# Nanobody variants against a bacterial anti-sigma factor antagonist

The target is a bacterial anti-sigma factor antagonist: MLSPSIRREQYGELEIVTLRGQFVGGKETDELRATLNEILQGQRHTILLDLSNVTYLNSTALGVLIAAHSSITKRGGKIALCGLSESLENIFVITKLSMVFDIYRDRDAAIQALLSSSTNM

The starting nanobody (VHH), numbered sequentially along its chain: DVQLVESGGGLVQPGGSLRLSCVASGFTIGKAITGWVRQAPGKGLEWVSYIYLFGKTHYADSVEGRFAISRDNAKNTLYLQMNRLKPEDTAVYYCAKEYFIDPDTGELHYEIAGQGTQVTVSS

Computed backbone of the complex, before any changes:
């Protein structure tokens, strides 16, 4: 098990947030909330969360993602996920969040889809 | 309103092959864990196969190596390629929506909504 981490990078109009480890309502989840809130206050309104190195999200962490989705959607933006493990796919299906979020296989697929849909804005 | 329409069943000799299709409407198969279940004469439902959002597959021991699940998200269609069929594969086959594993019990949950398609493997 590796220490949780959050990394931001910018790719064109996208803000890519890469998560690693477990997010279970502690300091790591508070940092995630703060990171997403900072992005929402900025100029970029398309967020990609790369979950390919995330092993677990509890209900508090899911709540953070849901709140970010609500906020970005109200602003006409998008938030998408990529790289979910089978255990995360199961969690998103059981909670019905797979019907809420746009979810992609990996970072490359997500970037291609998100930039293609925004090029004619 | 969810509809699942299974097709492709039939009568086939042992060792033969069939390809089942399931066309979904009112429900997006690419955003759920979907799969196949079957019901042999006089038996309950038995899970056969399921496929995760991005293509990872699981099979019942009795069919692994012989059956292949796939889907075409653009057509909202799920498939089951069945090879080397055996008499014990005789059943009504249903596609299932909303497959998931109960995190507390480890049990598979799924929901069927169609009429199914009959597969009969007989000499």
């Amino acid at each position: 098990m590796l220490s949780p981490s959050i990394r931001r990078e910018q790719y064109g109009e996208l803000e890519i947030v890469t998560l690693r480890g477990q997010f279970v309502g502690g300091k790591e989840t508070d940092e995630l909330r703060a990171t997403l809130n900072e992005i929402l206050q900025g100029q970029r309104h398309t967020i990609l969360l790369d979950l390919s190195n995330v092993t677990y999200l509890n209900s508090t962490a899911l709540g953070v993602l849901i709140a970010a989705h609500s906020s970005i959607t109200k602003r006409g933006g998008k938030i998408a996920l990529c790289g979910l493990s089978e255990s995360l796919e199961n969690i998103f299906v059981i909670t019905k969040l797979s019907m809420v979020f746009d979810i992609y296989r990996d970072r490359d697929a997500a970037i291609q889809a998100l930039l293609s849909s925004s090029t004619n804005m | 309103d969810v509809q699942l329409v299974e097709s492709g069943g039939g009568l086939v000799q042992p060792g033969g092959s069939l390809r089942l299709s399931c066309v979904a409407s009112g429900f997006t198969i690419g955003k759920a864990i979907t799969g196949w279940v079957r019901q042999a004469p006089g038996k309950g439902l038995e899970w056969v196969s399921y496929i995760y959002l991005f293509g990872k597959t699981h099979y019942a021991d009795s069919v692994e190596g012989r059956f292949a699940i796939s889907r075409d998200n653009a057509k909202n269609t799920l498939y089951l390629q069945m090879n080397r069929l055996k008499p014990e594969d005789t059943a009504v086959y249903y596609c299932a929506k909303e497959y998931f594993i109960d995190p507390d019990t480890g049990e598979l949950h799924y929901e069927i909504a169609g009429q199914g398609t009959q597969v009969t493997v007989s000499s």

All structures and effects on binding described here are computed predictions, not laboratory measurements.

## 1. H58K

His58 of the starting binder donates or accepts a hydrogen bond with target Glu86. Swap in H58K and the binder is predicted to bind much like its parent, meaning the best design so far.

Lys58 forms a salt bridge with the same glutamate. Elsewhere, binder Glu98 gains contact with target Val93, while binder Pro103 leaves target Ile94. One polar interaction seems to replace another of similar worth, and the parent keeps His58.

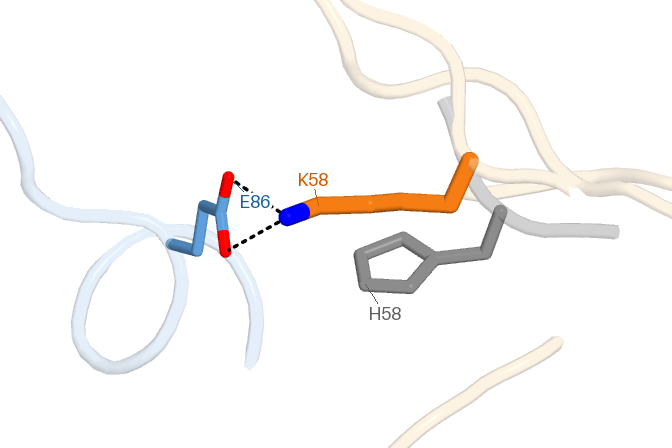
H58K beside target Glu86, with the old side chain in gray, the new one in orange and the target in blue. Each close-up shows one of several predicted models, with close polar atoms joined by dashes; a bond that most other predictions lack is treated as absent in the text.

## 2. I101L

Binder Ile101 is linked to target Asn90 by a backbone hydrogen bond. For I101L, the model expects binding to hold.

The variant has no reliable pose, so the contacts of Leu101 are unknown. Leucine matches isoleucine in size and hydrophobicity, which may be why the exchange matters little. The mutation is not carried forward.

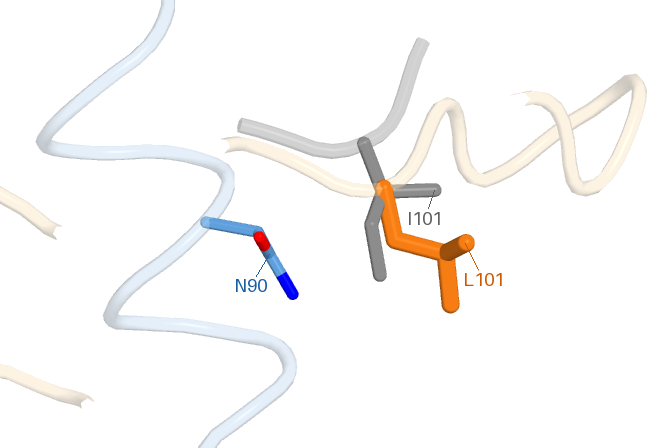
I101L shown with target Asn90.

## 3. T28P

Binder Thr28, in the first antigen-binding loop, makes no consistent contact with the target. With T28P in place, the design is likely a better binder than the parent, according to the model.

Pro28 rests against target Met99. Its nonpolar ring suits a methionine side chain, and its restricted backbone may also steady the loop. Either effect could account for the gain. The T28P variant becomes the parent.

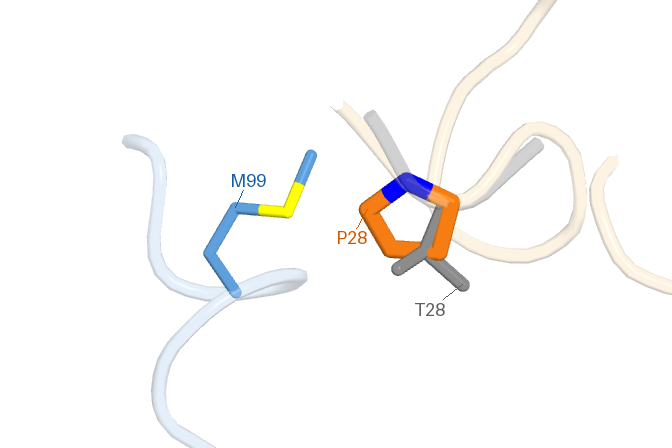
T28P shown with target Met99.

## 4. L53F

Binder Leu53 lies against target Glu89 and shares a backbone hydrogen bond with it. The L53F variant is predicted to lose affinity for the target.

The model cannot place this variant with confidence, so contacts do not explain the loss. The larger, stiffer ring may be awkward to fit among its present neighbours in the loop. Leu53 stays.

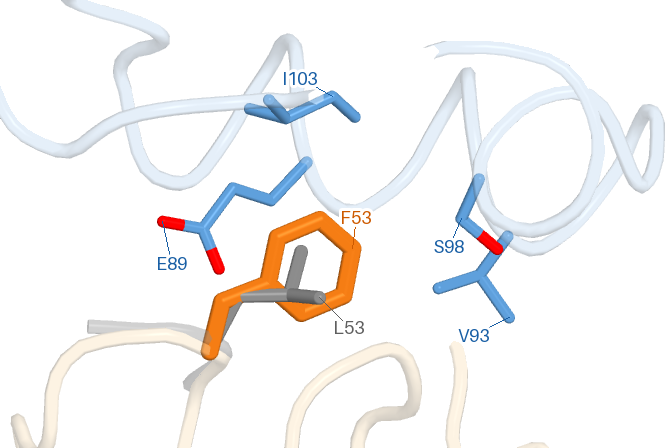
L53F among target Glu89, Val93, Ser98 and Ile103.

## 5. H58K

In the parent carrying Pro28, binder His58 both touches target Glu86 and hydrogen-bonds to it. Swap in H58K here and the binder ends up with about the same computed affinity.

Lys58 again makes a salt bridge to target Glu86, and binder Pro103 again loses target Ile94. Charged groups give up favourable contact with water when they pair, which may leave little net benefit over a hydrogen bond. The parent is unchanged.

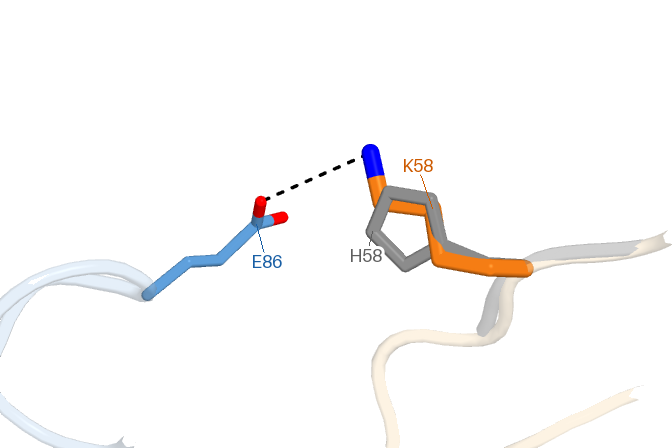
H58K next to target Glu86.

## 6. Y52H

Binder Tyr52 lies across Glu86 and Glu89, both in a helical part of the target. For Y52H, the model expects binding to fall sharply.

No dependable complex emerges for this variant. Histidine is smaller and more polar than tyrosine, so it plausibly makes a poorer cover for the nonpolar stems of the two glutamates. Tyr52 is retained.

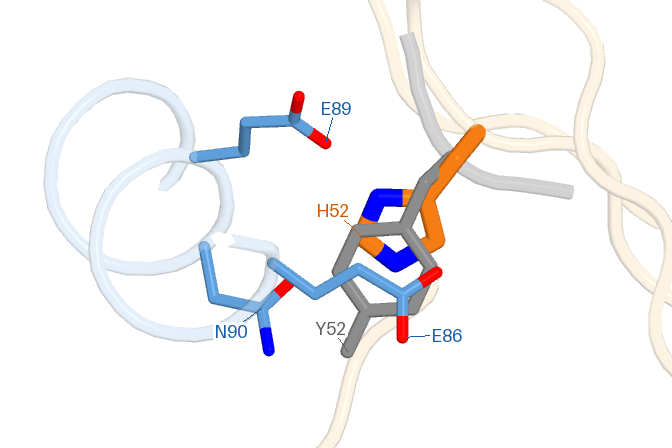
Y52H with target Glu86, Glu89 and Asn90.

## 7. H58Y

Binder His58 sits against target Glu86 and forms a hydrogen bond with it. H58Y in the binder gives what is likely a poorer binder than the parent in the prediction.

The placement of Tyr58 is uncertain. Since histidine and lysine perform alike, the position may prefer a side chain that can carry positive charge near the glutamate, or it may lack room for a phenol ring. The mutation is dropped.

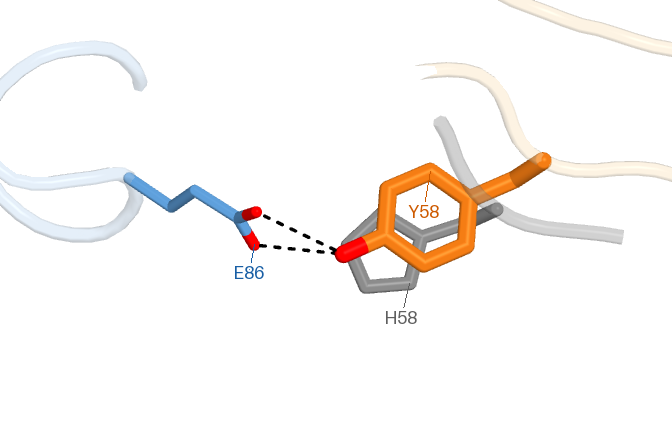
H58Y next to target Glu86.

## 8. Y52L

Y52L removes the binder ring that covers target Glu86 and Glu89. The variant is expected to keep roughly the affinity of the parent.

Leu52 still touches target Glu86 but no longer reaches Glu89. Leucine is tolerated where histidine is not, which suggests that nonpolar surface matters more here than aromaticity. With no clear gain, the parent keeps Tyr52.

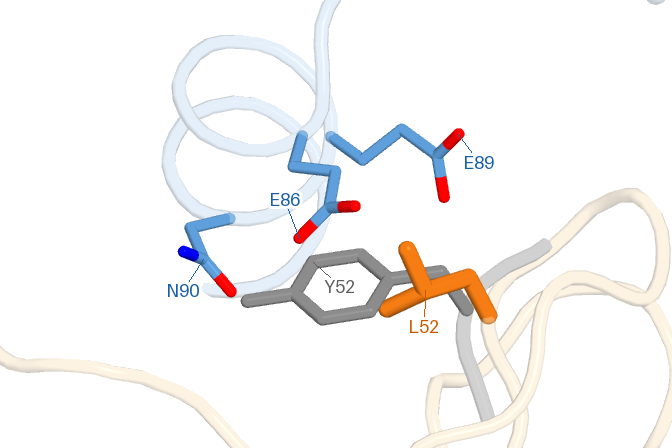
Y52L with target Glu86, Glu89 and Asn90.

## 9. F100Y

Binder Phe100, in the third antigen-binding loop, makes a hydrophobic contact with target Ile94. Swap in F100Y and the modelled binding ends up level with the parent's.

Tyr100 leans on the same isoleucine, and its hydroxyl finds no hydrogen-bond partner on the target. The ring common to both residues probably does the work. Phe100 stays.

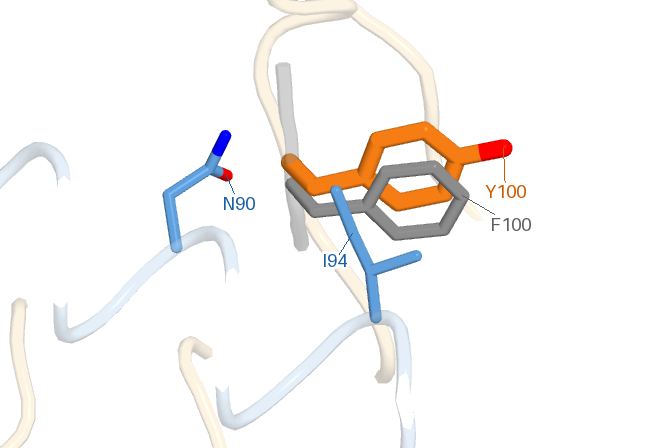
F100Y near target Asn90 and Ile94.

## 10. I101F

Binder Ile101 meets the target through its backbone hydrogen bond with Asn90. For I101F, the model expects binding to stay about where it is.

Phe101 preserves that bond. Binder Leu53 picks up contact with target Val93, while binder Pro103 parts from target Ile94. A backbone interaction need not depend on a particular side chain, which may explain why isoleucine, leucine and phenylalanine all serve. The mutation is not adopted.

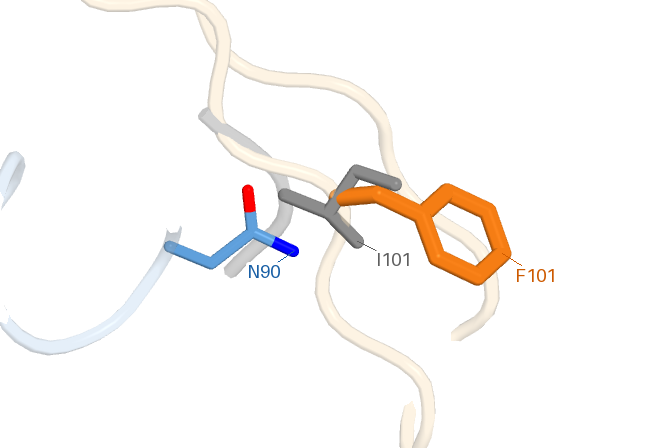
I101F beside target Asn90.

## 11. K31A

Binder Lys31 has a backbone hydrogen bond with target Ser98 and lies along target Met99. K31A in the binder: likely a far poorer binder than the parent, by the model's estimate.

The predicted arrangement is too uncertain to read. Alanine could in principle keep a backbone bond, but it lacks the long side chain available to cover the methionine. It also removes the charge that pairs with target Asp102 in the starting design, although the current parent does not show that bridge. Lys31 is kept.

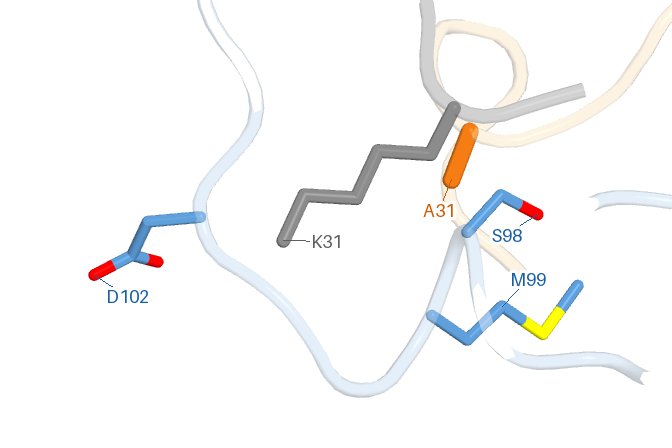
K31A with target Ser98, Met99 and Asp102.

## 12. I33R

Binder Ile33 presses against Val93, a hydrophobic residue on a target helix. The I33R variant is predicted to lose a great deal of affinity.

The model settles on no trustworthy pose. A likely cause is that arginine puts a long, charged side chain where a compact nonpolar one meets valine, which offers nothing to compensate for burying the charge. Ile33 remains.

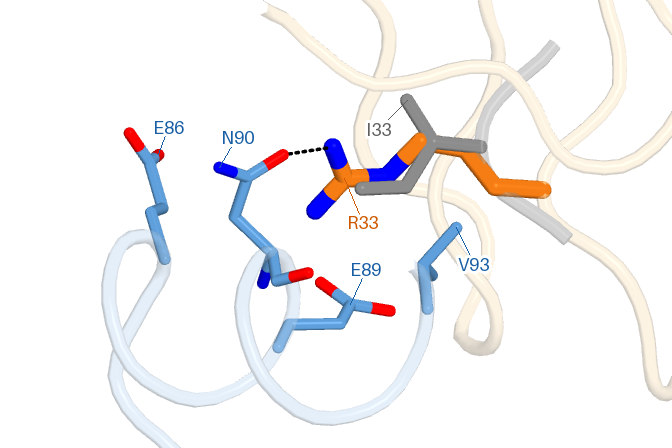
I33R among target Glu86, Glu89, Asn90 and Val93.

## 13. Y99M

Binder Tyr99 only grazes target Val93. Swap in Y99M and the design ends up a stronger binder in the prediction.

The binder's new Met99 has equally marginal contact with that valine, so the interface contacts do not explain the gain. A slimmer, more flexible side chain might help the third loop settle, but that is conjecture. The parent now carries T28P/Y99M.

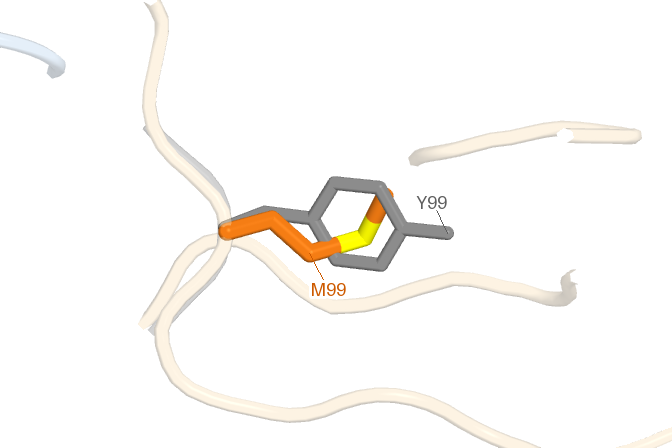
Y99M, with no target residue close enough to be drawn.

## 14. I101Y

In the new parent, binder Ile101 still has its backbone hydrogen bond with target Asn90. For I101Y, the model expects binding to fall.

Tyr101 loses the bond and hardly reaches Asn90. That target residue instead contacts binder Ile33 and Tyr52 and hydrogen-bonds to the latter, apparently without making up the loss. Phenylalanine is tolerated at position 101, so the hydroxyl is a likelier cause than ring size, though the two variants have different parents. Ile101 stays.

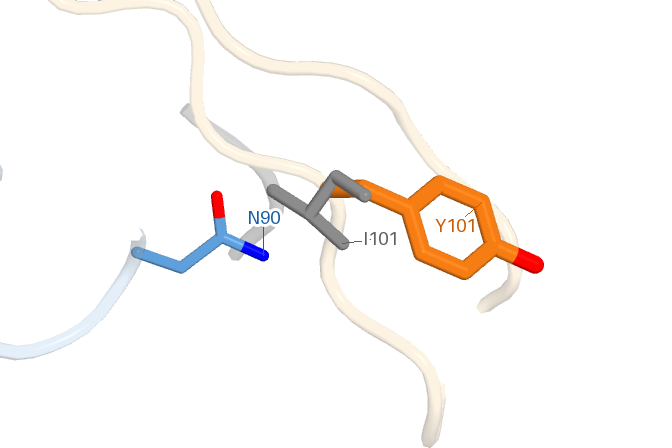
I101Y beside target Asn90.

## 15. Y52H

Binder Tyr52 continues to cover target Glu86 and Glu89 in the T28P/Y99M parent. With Y52H, the design is predicted to be a much poorer binder than that parent.

As in variant 6, the pose is unresolved. A large loss in both backgrounds supports the inference that a small polar ring cannot supply the packing that tyrosine or leucine provides. The mutation is set aside.

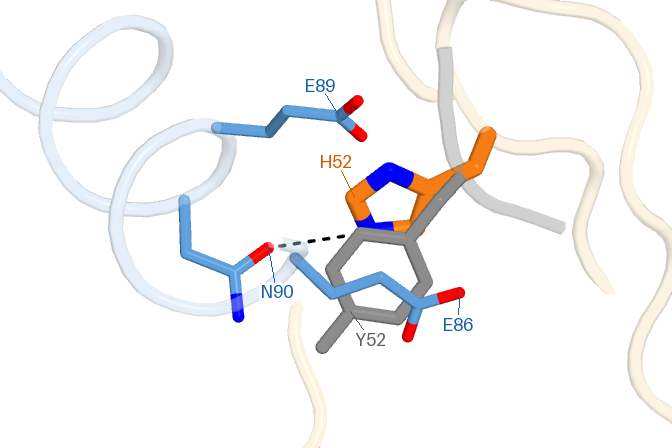
Y52H near target Glu86, Glu89 and Asn90.

## 16. F54E

Binder Phe54 nestles against a target loop at Ile103, Tyr104 and Arg105. The F54E variant is expected to lose much of its affinity for the target.

Glu54 cannot be located reliably. Although a glutamate could in principle pair with the target's arginine, the result suggests that this site mainly rewards hydrophobic contact. Repulsion from nearby target Glu89 may add to the cost. The parent is unchanged.

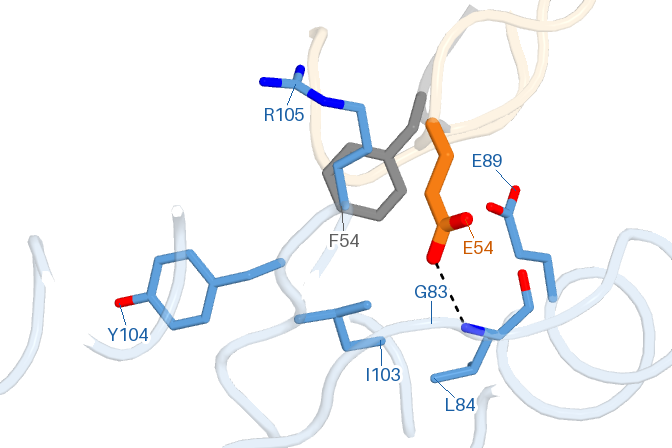
F54E among target Gly83, Leu84, Glu89, Ile103, Tyr104 and Arg105.

## 17. F54L

F54L replaces the same binder ring, which contacts target Ile103, Tyr104 and Arg105. Swap in the leucine and the design ends up with far stronger predicted binding.

Leu54 keeps those loop contacts and also engages target Glu89, through both packing and a backbone hydrogen bond. Farther away, binder Lys31 regains its salt bridge with target Asp102. Leucine preserves the nonpolar character that glutamate lacks, and being smaller than phenylalanine it probably lets the binder seat more closely. The parent becomes T28P/F54L/Y99M.

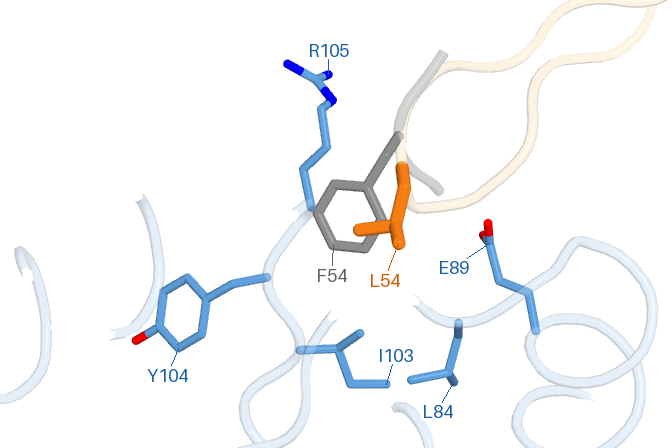
F54L among target Leu84, Glu89, Ile103, Tyr104 and Arg105.

## 18. L53F

Binder Leu53, now next to Leu54, contacts the target through a backbone hydrogen bond with Glu89. For L53F, the model expects binding to hold.

Phe53 keeps the bond and fits against target Glu89, Val93, Ser98 and Ile103. Binder Ile33 gains contact with target Glu89, and binder Tyr52 touches and hydrogen-bonds to target Asn90. In exchange, binder Glu98 loses its salt bridge to target Lys96, and binder Ile101 loses both its bond and its packing with Asn90.

These changes appear to cancel, and the mutation is not carried forward. The contrast with variant 4 suggests that the ring's effect depends on its background, perhaps on the room left by a smaller residue at position 54.

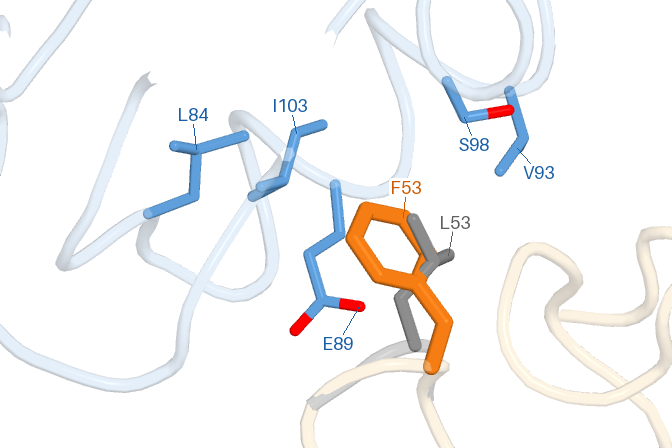
L53F among target Leu84, Glu89, Val93, Ser98 and Ile103.

## Final design

The best design overall is T28P/F54L/Y99M. It is predicted to bind far better than the starting nanobody, and its interface is modelled with confidence.

Final sequence: DVQLVESGGGLVQPGGSLRLSCVASGFPIGKAITGWVRQAPGKGLEWVSYIYLLGKTHYADSVEGRFAISRDNAKNTLYLQMNRLKPEDTAVYYCAKEMFIDPDTGELHYEIAGQGTQVTVSS

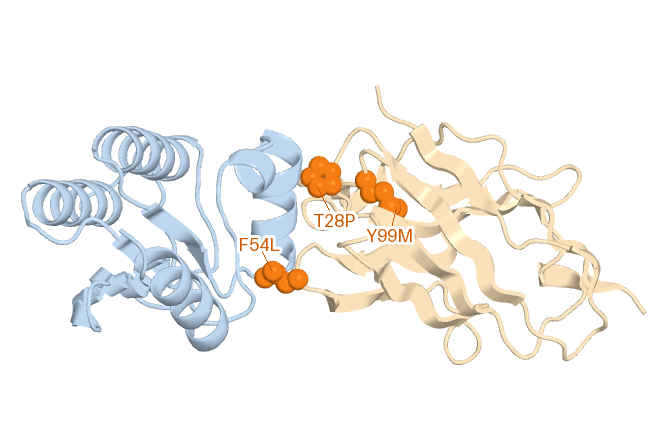
The whole final complex, with the target in pale blue, the binder in pale orange and the side chains of T28P/F54L/Y99M as orange spheres.

## What this target wants from a binder

The predictions favor nonpolar side chains of moderate size at the main packing sites. The clearest case is binder Leu54, which spans target Glu89 and the loop from Ile103 to Arg105. Binder Ile33 covers target Val93, and binder Pro28 meets target Met99. Binder position 52 accepts tyrosine or leucine against target Glu86, while position 100 accepts phenylalanine or tyrosine against target Ile94. Methionine is preferred to tyrosine at binder position 99, for reasons the contacts do not reveal.

Polar interactions accompany this packing in the favored design. Binder Lys31 engages target Ser98, Met99 and Asp102. Binder Lys56 and His58 meet target Glu86, with lysine an equal alternative at 58, and binder Glu98 pairs with target Lys96, although positions 56 and 98 are not varied. Binder Ile101 holds a backbone hydrogen bond with target Asn90, and leucine or phenylalanine fares about as well there.

The predictions most strongly disfavor arginine at binder position 33, glutamate at 54, histidine at 52 and alanine at 31. Tyrosine at 58 or 101 is also unfavorable. Extra bulk at 53 is neutral at best, and the contacts it adds come with losses elsewhere in the interface.